# Fitting a nanobody to the RRM domain of RBM47

Let us begin with a phenylalanine. It sits on an open β-sheet, among other aromatic side chains, with positively charged loops close by. That surface belongs to our target, the RRM domain of human RNA-binding protein 47 (RBM47).

The target sequence: CRLFIGGIPKMKKREEILEEIAKVTEGVLDVIVYASAADKMKNRGFAFVEYESHRAAAMARRKLMPGRIQLWGHQIAVDWAEP

The starting nanobody: QVQLVESGGGLVQAGGSLRLSCAASGLTISDANNAWFRRAPGKEREFVAAIEDDAGGTYYADSVKGRFTISRDHAKNTVSLQMNSLRPEDTAVYYCAAFKSGYLPSTGREVYRIYWGQGTRVTVSA

Modelled complex:
């Protein structure tokens, strides 16, 4: 069960993103971060988060929805990647 | 101000192809990350494909990988989704999205904005 997360600062590494997401949601298994094609030191501004169950992902999506919580000083985009 | 308008939806037989387009106004499409999402009847909206704003790096949901291709046309200021080998489960309203970041001049803090189109309906019949 996977969520799409947008609005990630481009200098954040996989470990930093995982740490922040795990602080505010439960059941995080992994964060999938692709390097920017233009700069391998940067992410692409989005990532995917793997959760242990559909319920965990659904609860996380609700918590991360725009207007509910801020990460890195701004609201983030969240939606289902793989329900 | 900023508008995204999808087009190209319609009815197609399984195995067929469609090309969706997303025209942007008030925004240069290549300055933003672009993505397609879809919402099938009775289901949650889900990610389909994305293209990176810098070098055009792409990513696809596993369910469409190898069948769908996201691309940009800078001259027309559009993002497109070429959909081949369509299946009935691809039936959905498809939404174009643009994700633009910048910095607040006063703080240097990254600001993130999300723009959505109204959707275009794709129906794939057996």
């Amino acid at each position: 069960c996977r969520l799409f997360i947008g609005g990630i600062p481009k200098m954040k590494k996989r470990e930093e993103i995982l740490e922040e997401i795990a602080k505010v949601t439960e059941g995080v298994l992994d964060v999938i971060v692709y390097a920017s094609a233009a700069d391998k030191m940067k992410n692409r501004g989005f990532a995917f988060v793997e959760y242990e169950s559909h319920r965990a992902a659904a609860m996380a999506r609700r918590k991360l929805m725009p207007g509910r919580i801020q990460l890195w000083g701004h609201q983030i985009a969240v939606d289902w990647a793989e329900p | 101000q900023v508008q995204l308008v999808e087009s190209g939806g319609g009815l197609v037989q399984a195995g067929g192809s469609l090309r969706l387009s997303c025209a942007a106004s008030g925004l240069t499409i290549s300055d933003a990350n672009n993505a397609w999402f879809r919402r099938a009847p009775g289901k949650e909206r889900e990610f389909v494909a994305a293209i990176e704003d810098d070098a055009g790096g792409t990513y696809y949901a596993d369910s469409v990988k190898g069948r769908f291709t996201i691309s940009r046309d800078h001259a027309k200021n559009t993002v497109s989704l070429q959909m081949n080998s369509l299946r009935p489960e691809d039936t959905a309203v498809y939404y174009c999205a643009a994700f633009k970041s910048g910095y607040l001049p006063s703080t240097g803090r990254e600001v993130y904005r999300i723009y959505w189109g109204q959707g275009t309906r794709v129906t794939v019949s057996a």

Our phenylalanine is target F46, and its aromatic companions are F4, Y34 and F48. Numbering runs sequentially along each chain and follows no antibody scheme. Every structure and binding change here was computed, and none was measured at the bench. Each trial made one substitution in the best design so far, which I will call the template.

## Trial 1: Y59M

In the binder's CDR2, Y59 lay against target Y34 and F48 and hydrogen-bonded to target R2. With Y59M set against the template, the predicted binding advantage went to the variant, and it was carried forward. Methionine gave up the hydrogen bond but added target F4 and F46, suggesting that a flexible, nonpolar chain settled better among the rings.

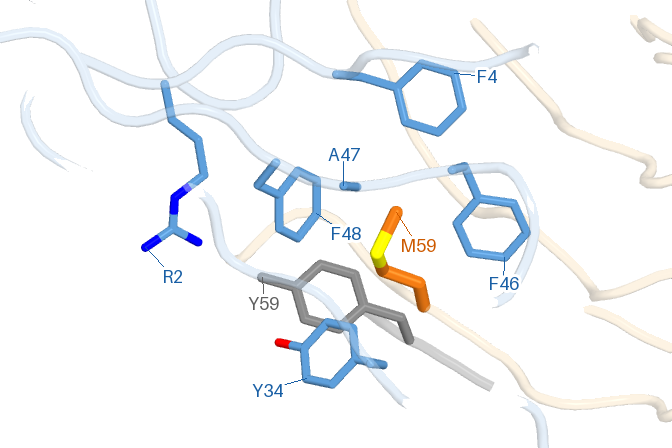
Y59M, with the old side chain in gray, the new one in orange, and target R2, F4, Y34, F46 and F48 in blue. The close-ups each come from a single predicted structure, whose polar contacts are dashed; only those that persist from model to model count as bonds in the text.

## Trial 2: Y112L

Over in CDR3, binder Y112 touched target G7 and H74. Predicted binding with Y112L held steady, and the template stayed. Leucine met the same partners, so an aliphatic side chain could apparently do tyrosine's job.

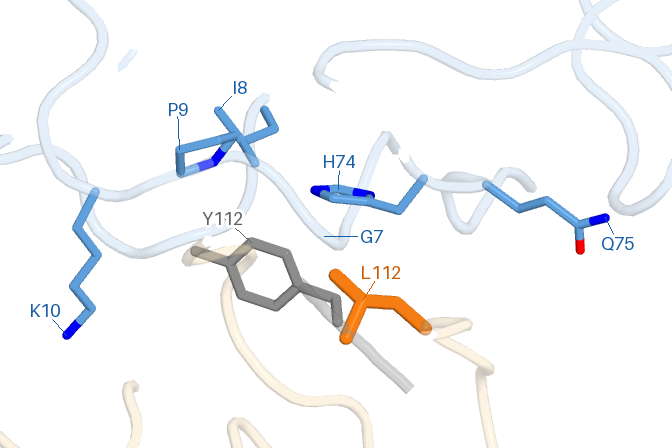
Y112L beside target G7, P9 and H74.

## Trial 3: E52Q

Binder E52, in CDR2, formed salt bridges with target K10 and R44, hydrogen-bonded to S36 and the A37 backbone, and touched F46. As far as modelled binding went, E52Q was detrimental. Glutamine preserved the hydrogen bonds but lost the salt bridges and the F46 contact, which points to a role for the negative charge.

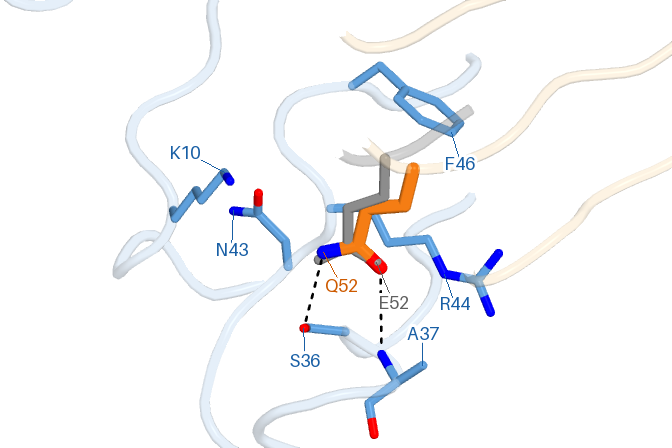
E52Q among target K10, S36, A37, R44 and F46.

## Trial 4: Y112F

The template still had Y112 resting on target G7 and H74. Taken alone, Y112F was predicted to bind far more tightly, and it became the template. Phenylalanine kept those partners and also reached target G6, Q75, I76 and A77. Since leucine had only tied, the gain probably came from having a flat ring with no hydroxyl to accommodate.

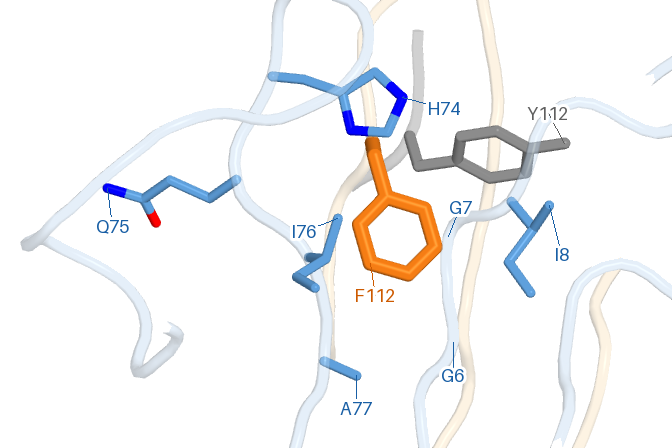
Y112F with target G6, G7 and H74 through A77.

## Trial 5: D53S

Binder D53, in CDR2, made a salt bridge with target K10. Between D53S and the template, predicted binding favored the template. Serine still hydrogen-bonded to the lysine, but binder E52 also lost its bridge to it. A neutral hydroxyl seemed a poor replacement for the charge.

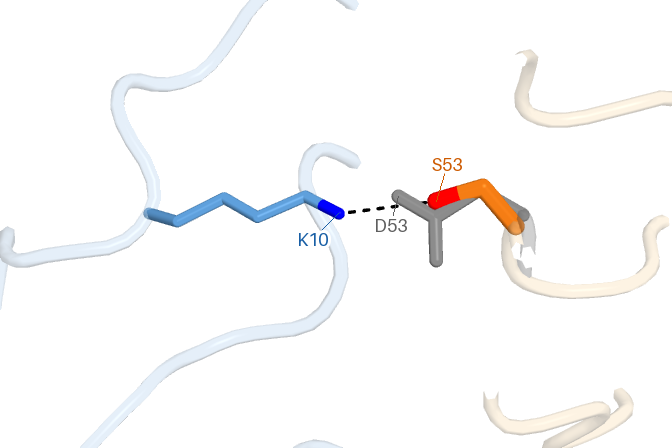
D53S next to target K10.

## Trial 6: M59F

Binder M59 was now nestled among target F4, Y34, F46, A47 and F48. Computed binding with M59F worsened sharply. Phenylalanine missed target F4 and A47, and salt bridges to target R2 and K10 disappeared elsewhere. A rigid ring probably could not follow the surface as methionine did.

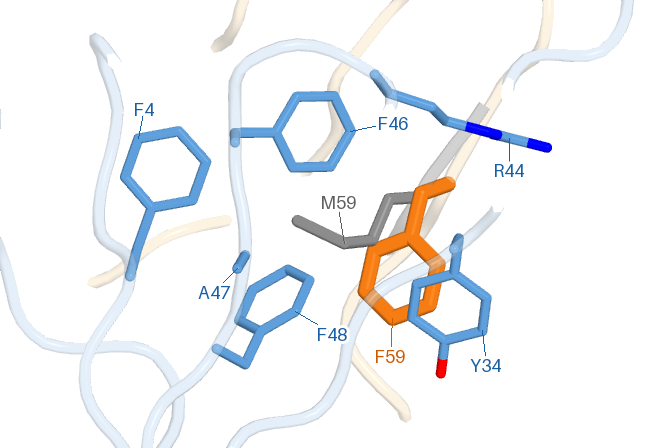
M59F against target F4, Y34, F46, A47 and F48.

## Trial 7: A50V

The methyl group of binder A50, in CDR2, touched target F46. For predicted binding, A50V was strongly detrimental. Valine still met F46, but binder N33 lost that ring and binder T58 lost its backbone hydrogen bond to target R44. The extra bulk may have wedged the surfaces apart.

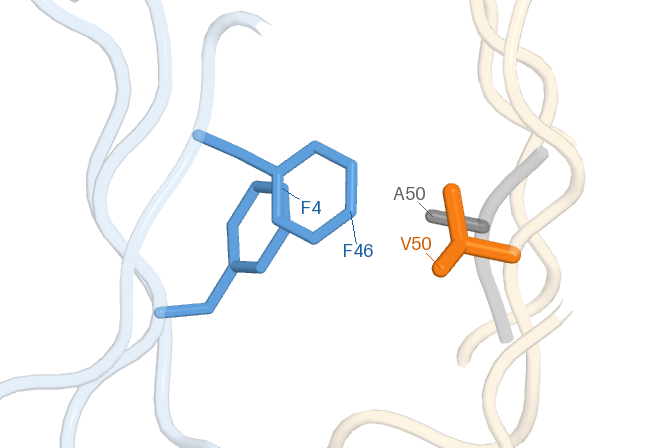
A50V beside target F4 and F46.

## Trial 8: R113S

Binder R113, in CDR3, had no lasting contact with the target. On its own, R113S was expected to bind about as tightly as the template, and it was not kept. Serine found no partner either, consistent with a position outside the interface.

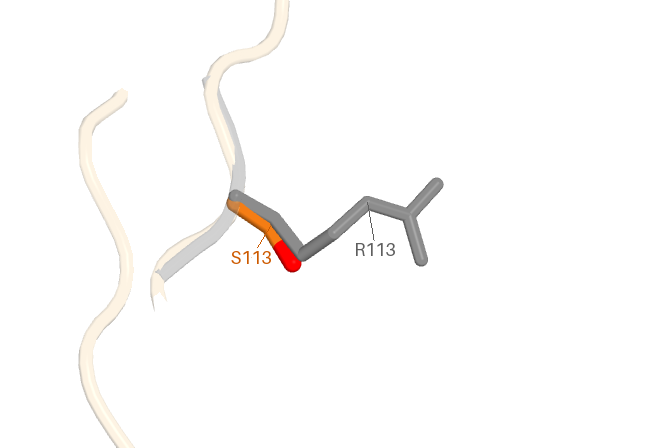
R113S, with no target residue near enough to show.

## Trial 9: R109L

Another CDR3 arginine, R109, likewise lacked a steady target partner. Comparing R109L with the template, the advantage in modelled binding lay with the template. Leucine made no steady contact, so nothing local explains the result. The effect may have been indirect, since binder N33 and E52 lost polar links to target R44 as other contacts shifted.

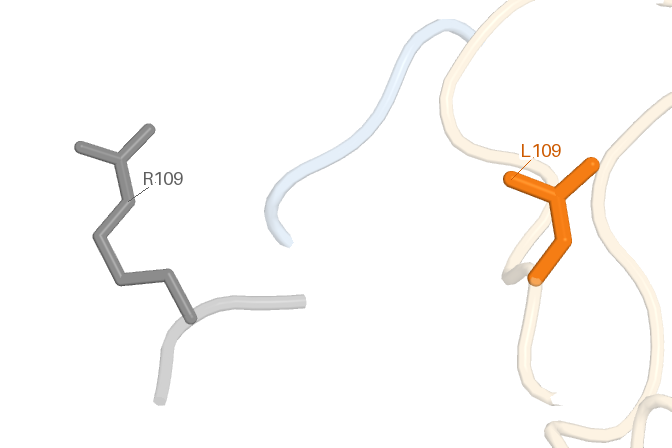
R109L, with the old binder laid onto the new pose and no target residue close enough to draw.

## Trial 10: T58Y

Binder T58, in CDR2, hydrogen-bonded to target R44 through its own backbone. Predicted binding with T58Y was essentially unchanged, and threonine stayed. Tyrosine made the same bond, which presumably depended little on the side chain.

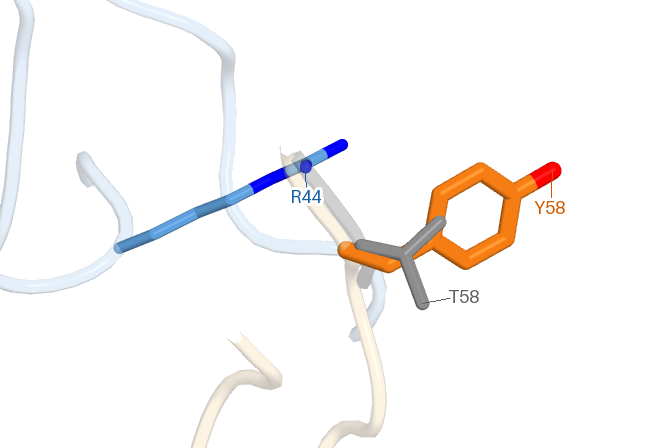
T58Y near target R44.

## Trial 11: G57Y

Next door, binder G57 only grazed target A37, R44 and F46. Where computed binding was concerned, G57Y was highly detrimental. Tyrosine leaned on target R44, but binder A50 lost target F46 and binder E52 lost its bridge to target K10. Glycine's faint contacts apparently did not mean there was room to fill.

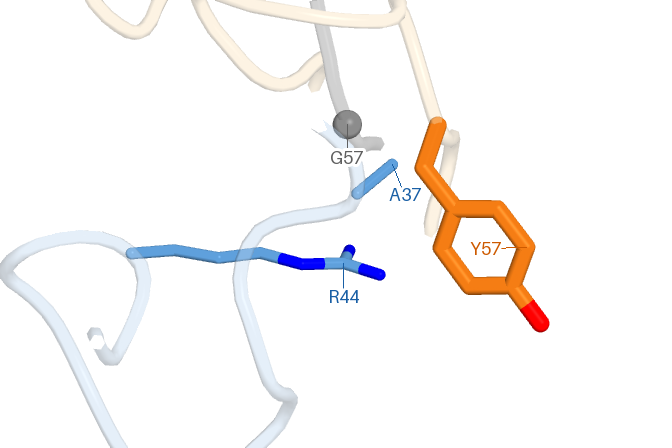
G57Y with target A37 and R44.

## Trial 12: G57Q

The same glycine, skimming target A37, R44 and F46, next became glutamine. By itself, G57Q was predicted to bind far less tightly than the template. Glutamine touched target A37 and R44, while binder A50, E52 and T58 each lost an interaction. With two different side chains faring alike, the loop probably needed glycine's small size or backbone freedom.

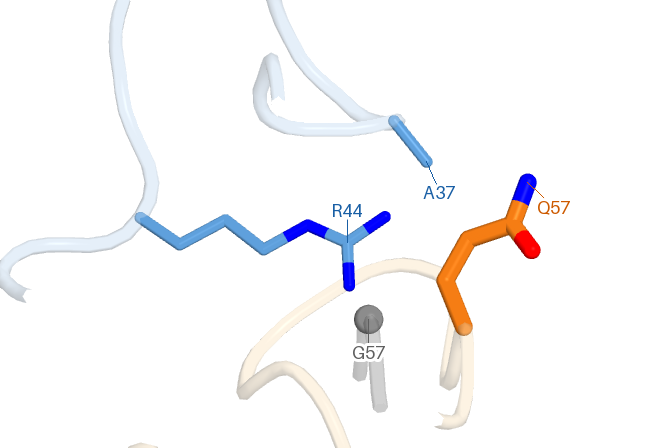
G57Q with target A37 and R44.

## Trial 13: A55G

Binder A55, also in CDR2, sat against target A37 and A38. In A55G versus the template, predicted binding favored the variant, which became the new template. Glycine only brushed those alanines, while binder D54 picked up target A38 and binder E52 lost its bridge to target R44. These contacts do not clearly explain the gain, though a more flexible turn may have helped.

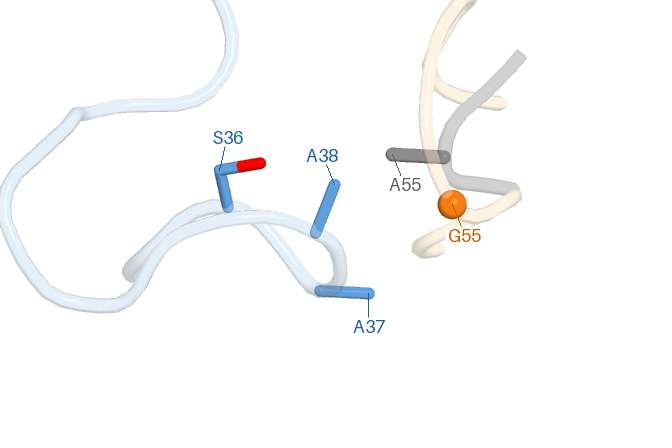
A55G alongside target S36, A37 and A38.

## Trial 14: I114Y

In CDR3, binder I114 rested on target A77. Modelled binding with I114Y worsened. Yet tyrosine added target G7 and I76, plus a hydrogen bond to the Q75 backbone. Meanwhile binder M59 lost target F4, and binder E52 lost target F46 and switched its bridge from K10 to R44. The local gains may have cost a better fit on the sheet.

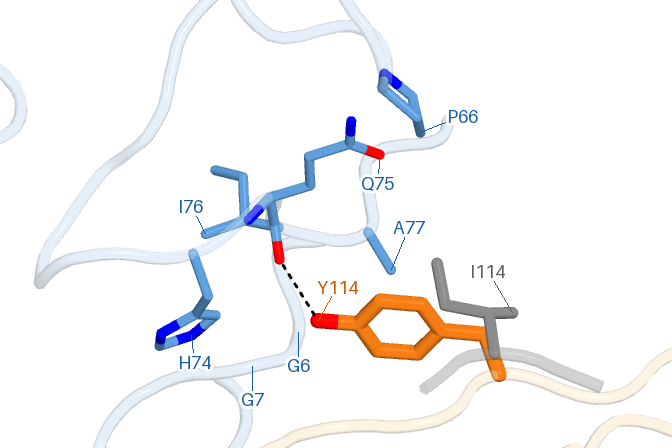
I114Y among target G7, Q75, I76 and A77.

## Trial 15: E52Q

In the current template, E52 bridged to target K10, hydrogen-bonded to S36 and the A37 backbone, and touched R44 and F46. In terms of predicted binding, E52Q was severely detrimental. Glutamine added a hydrogen bond to target R44 but lost K10 and F46. Once more, hydrogen bonds seemed unable to stand in for charge.

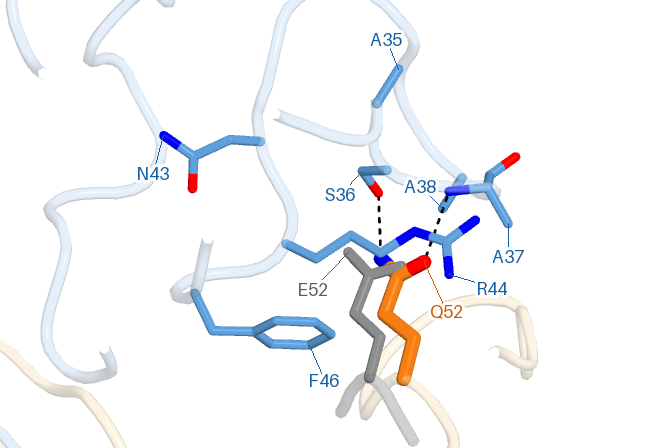
E52Q with target S36, A37, R44 and F46.

## Trial 16: E110V

Binder E110, in CDR3, lay against target P9. Taken alone, E110V was expected to bind about as well as the template, which remained in place. Valine touched target H74 instead, apparently an even trade at the rim of the site.

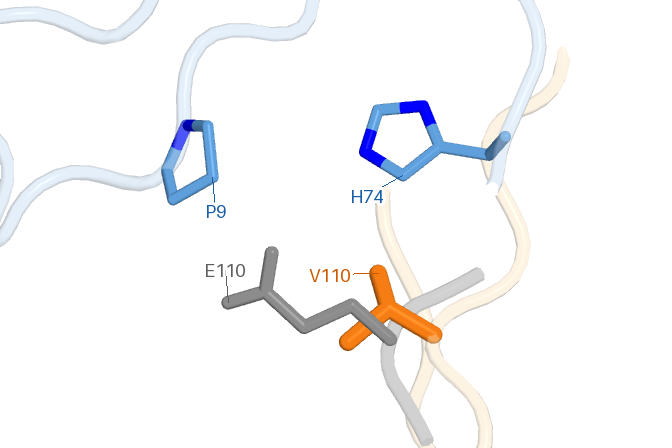
E110V near target P9 and H74.

## Trial 17: M59F

With A55G now present, binder M59 still contacted target F4, Y34, F46, A47 and F48. Against M59F, the template had a large advantage in computed binding. Phenylalanine retained only target Y34 and F48, again suggesting that shape mattered beyond hydrophobicity.

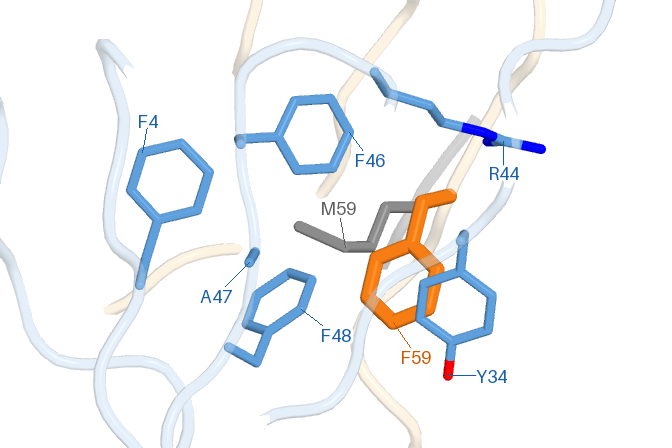
M59F among target F4, Y34, F46, A47 and F48.

## Trial 18: M59Y

This trial restored the starting tyrosine where binder M59 met the target's aromatic cluster and A47. Predicted binding with M59Y fell steeply. Tyrosine regained its hydrogen bond to target R2 but missed F4 and A47, and binder D62 lost its salt bridge to that arginine. Both rings tried here seemed to fit less well than methionine.

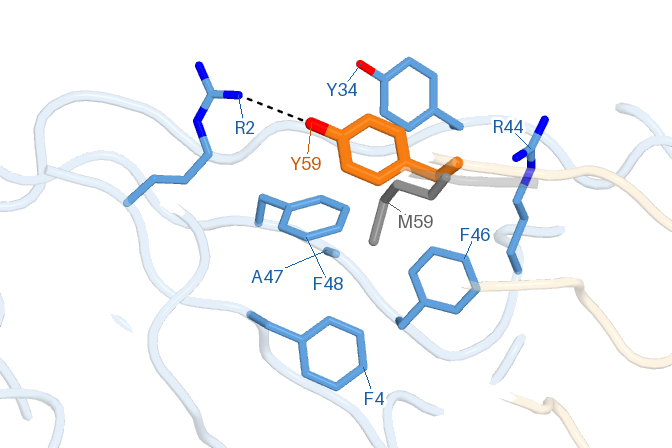
M59Y with target R2, F4, Y34, F46 and F48.

## Trial 19: N33L

In CDR1, binder N33 touched target F46 and hydrogen-bonded to the backbone of target R44. As for modelled binding, N33L was strongly detrimental. Leucine kept F46 but could not make the hydrogen bond, and binder A50 and E52 both lost touch with that ring. The amide probably helped hold this region in register.

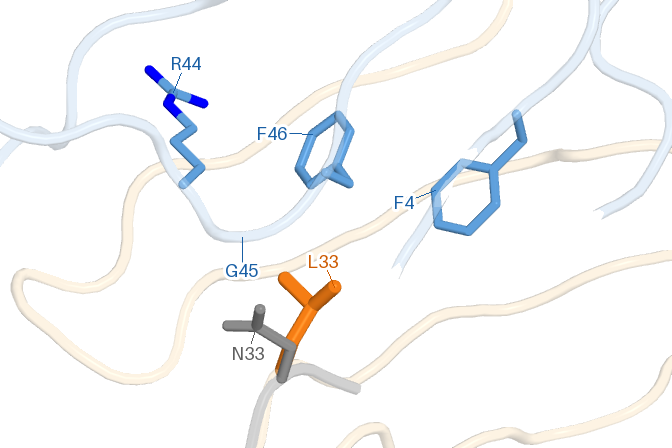
N33L beside target F4, R44, G45 and F46.

## A55G/Y59M/Y112F

The best design overall carried A55G/Y59M/Y112F. It was predicted to bind far better than the starting nanobody, and its interface was modelled with confidence.

Its sequence: QVQLVESGGGLVQAGGSLRLSCAASGLTISDANNAWFRRAPGKEREFVAAIEDDGGGTMYADSVKGRFTISRDHAKNTVSLQMNSLRPEDTAVYYCAAFKSGYLPSTGREVFRIYWGQGTRVTVSA

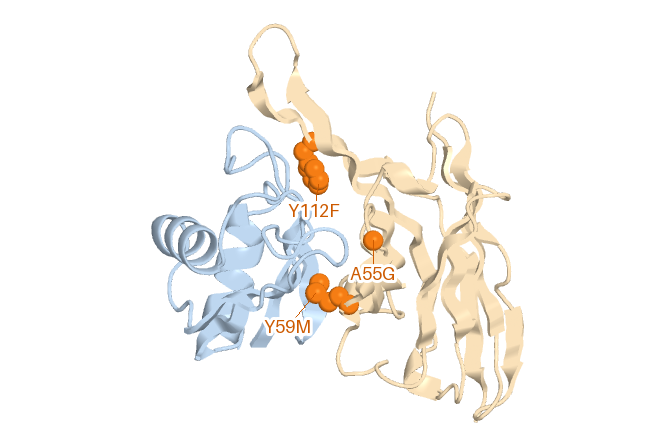
The whole complex, with the target in pale blue, the binder in pale orange, and A55G/Y59M/Y112F as orange spheres.

So what did this target want from a binder? The predictions favored close nonpolar packing: a flexible methionine at binder position 59 against the aromatic sheet, and a phenylalanine at 112 against target G6, G7 and H74 through A77. Binder F37, F47 and F99 also covered the sheet, although no trial tested them.

Facing the target's basic loops, the predictions favored acids at binder 52 and 53, both paired with target K10, and an asparagine at binder 33 to hold the target R44 backbone. They also favored keeping CDR2 compact, with alanine at 50 and glycines at 55 and 57. Binder positions 58, 110 and 113 each tolerated the one substitution tried.

What the predictions disfavored in the binder was a ring at 59, added bulk at 50 or 57, loss of charge at 52 or 53, leucine at 33 or 109, and tyrosine at 114, even though that tyrosine touched more of the target.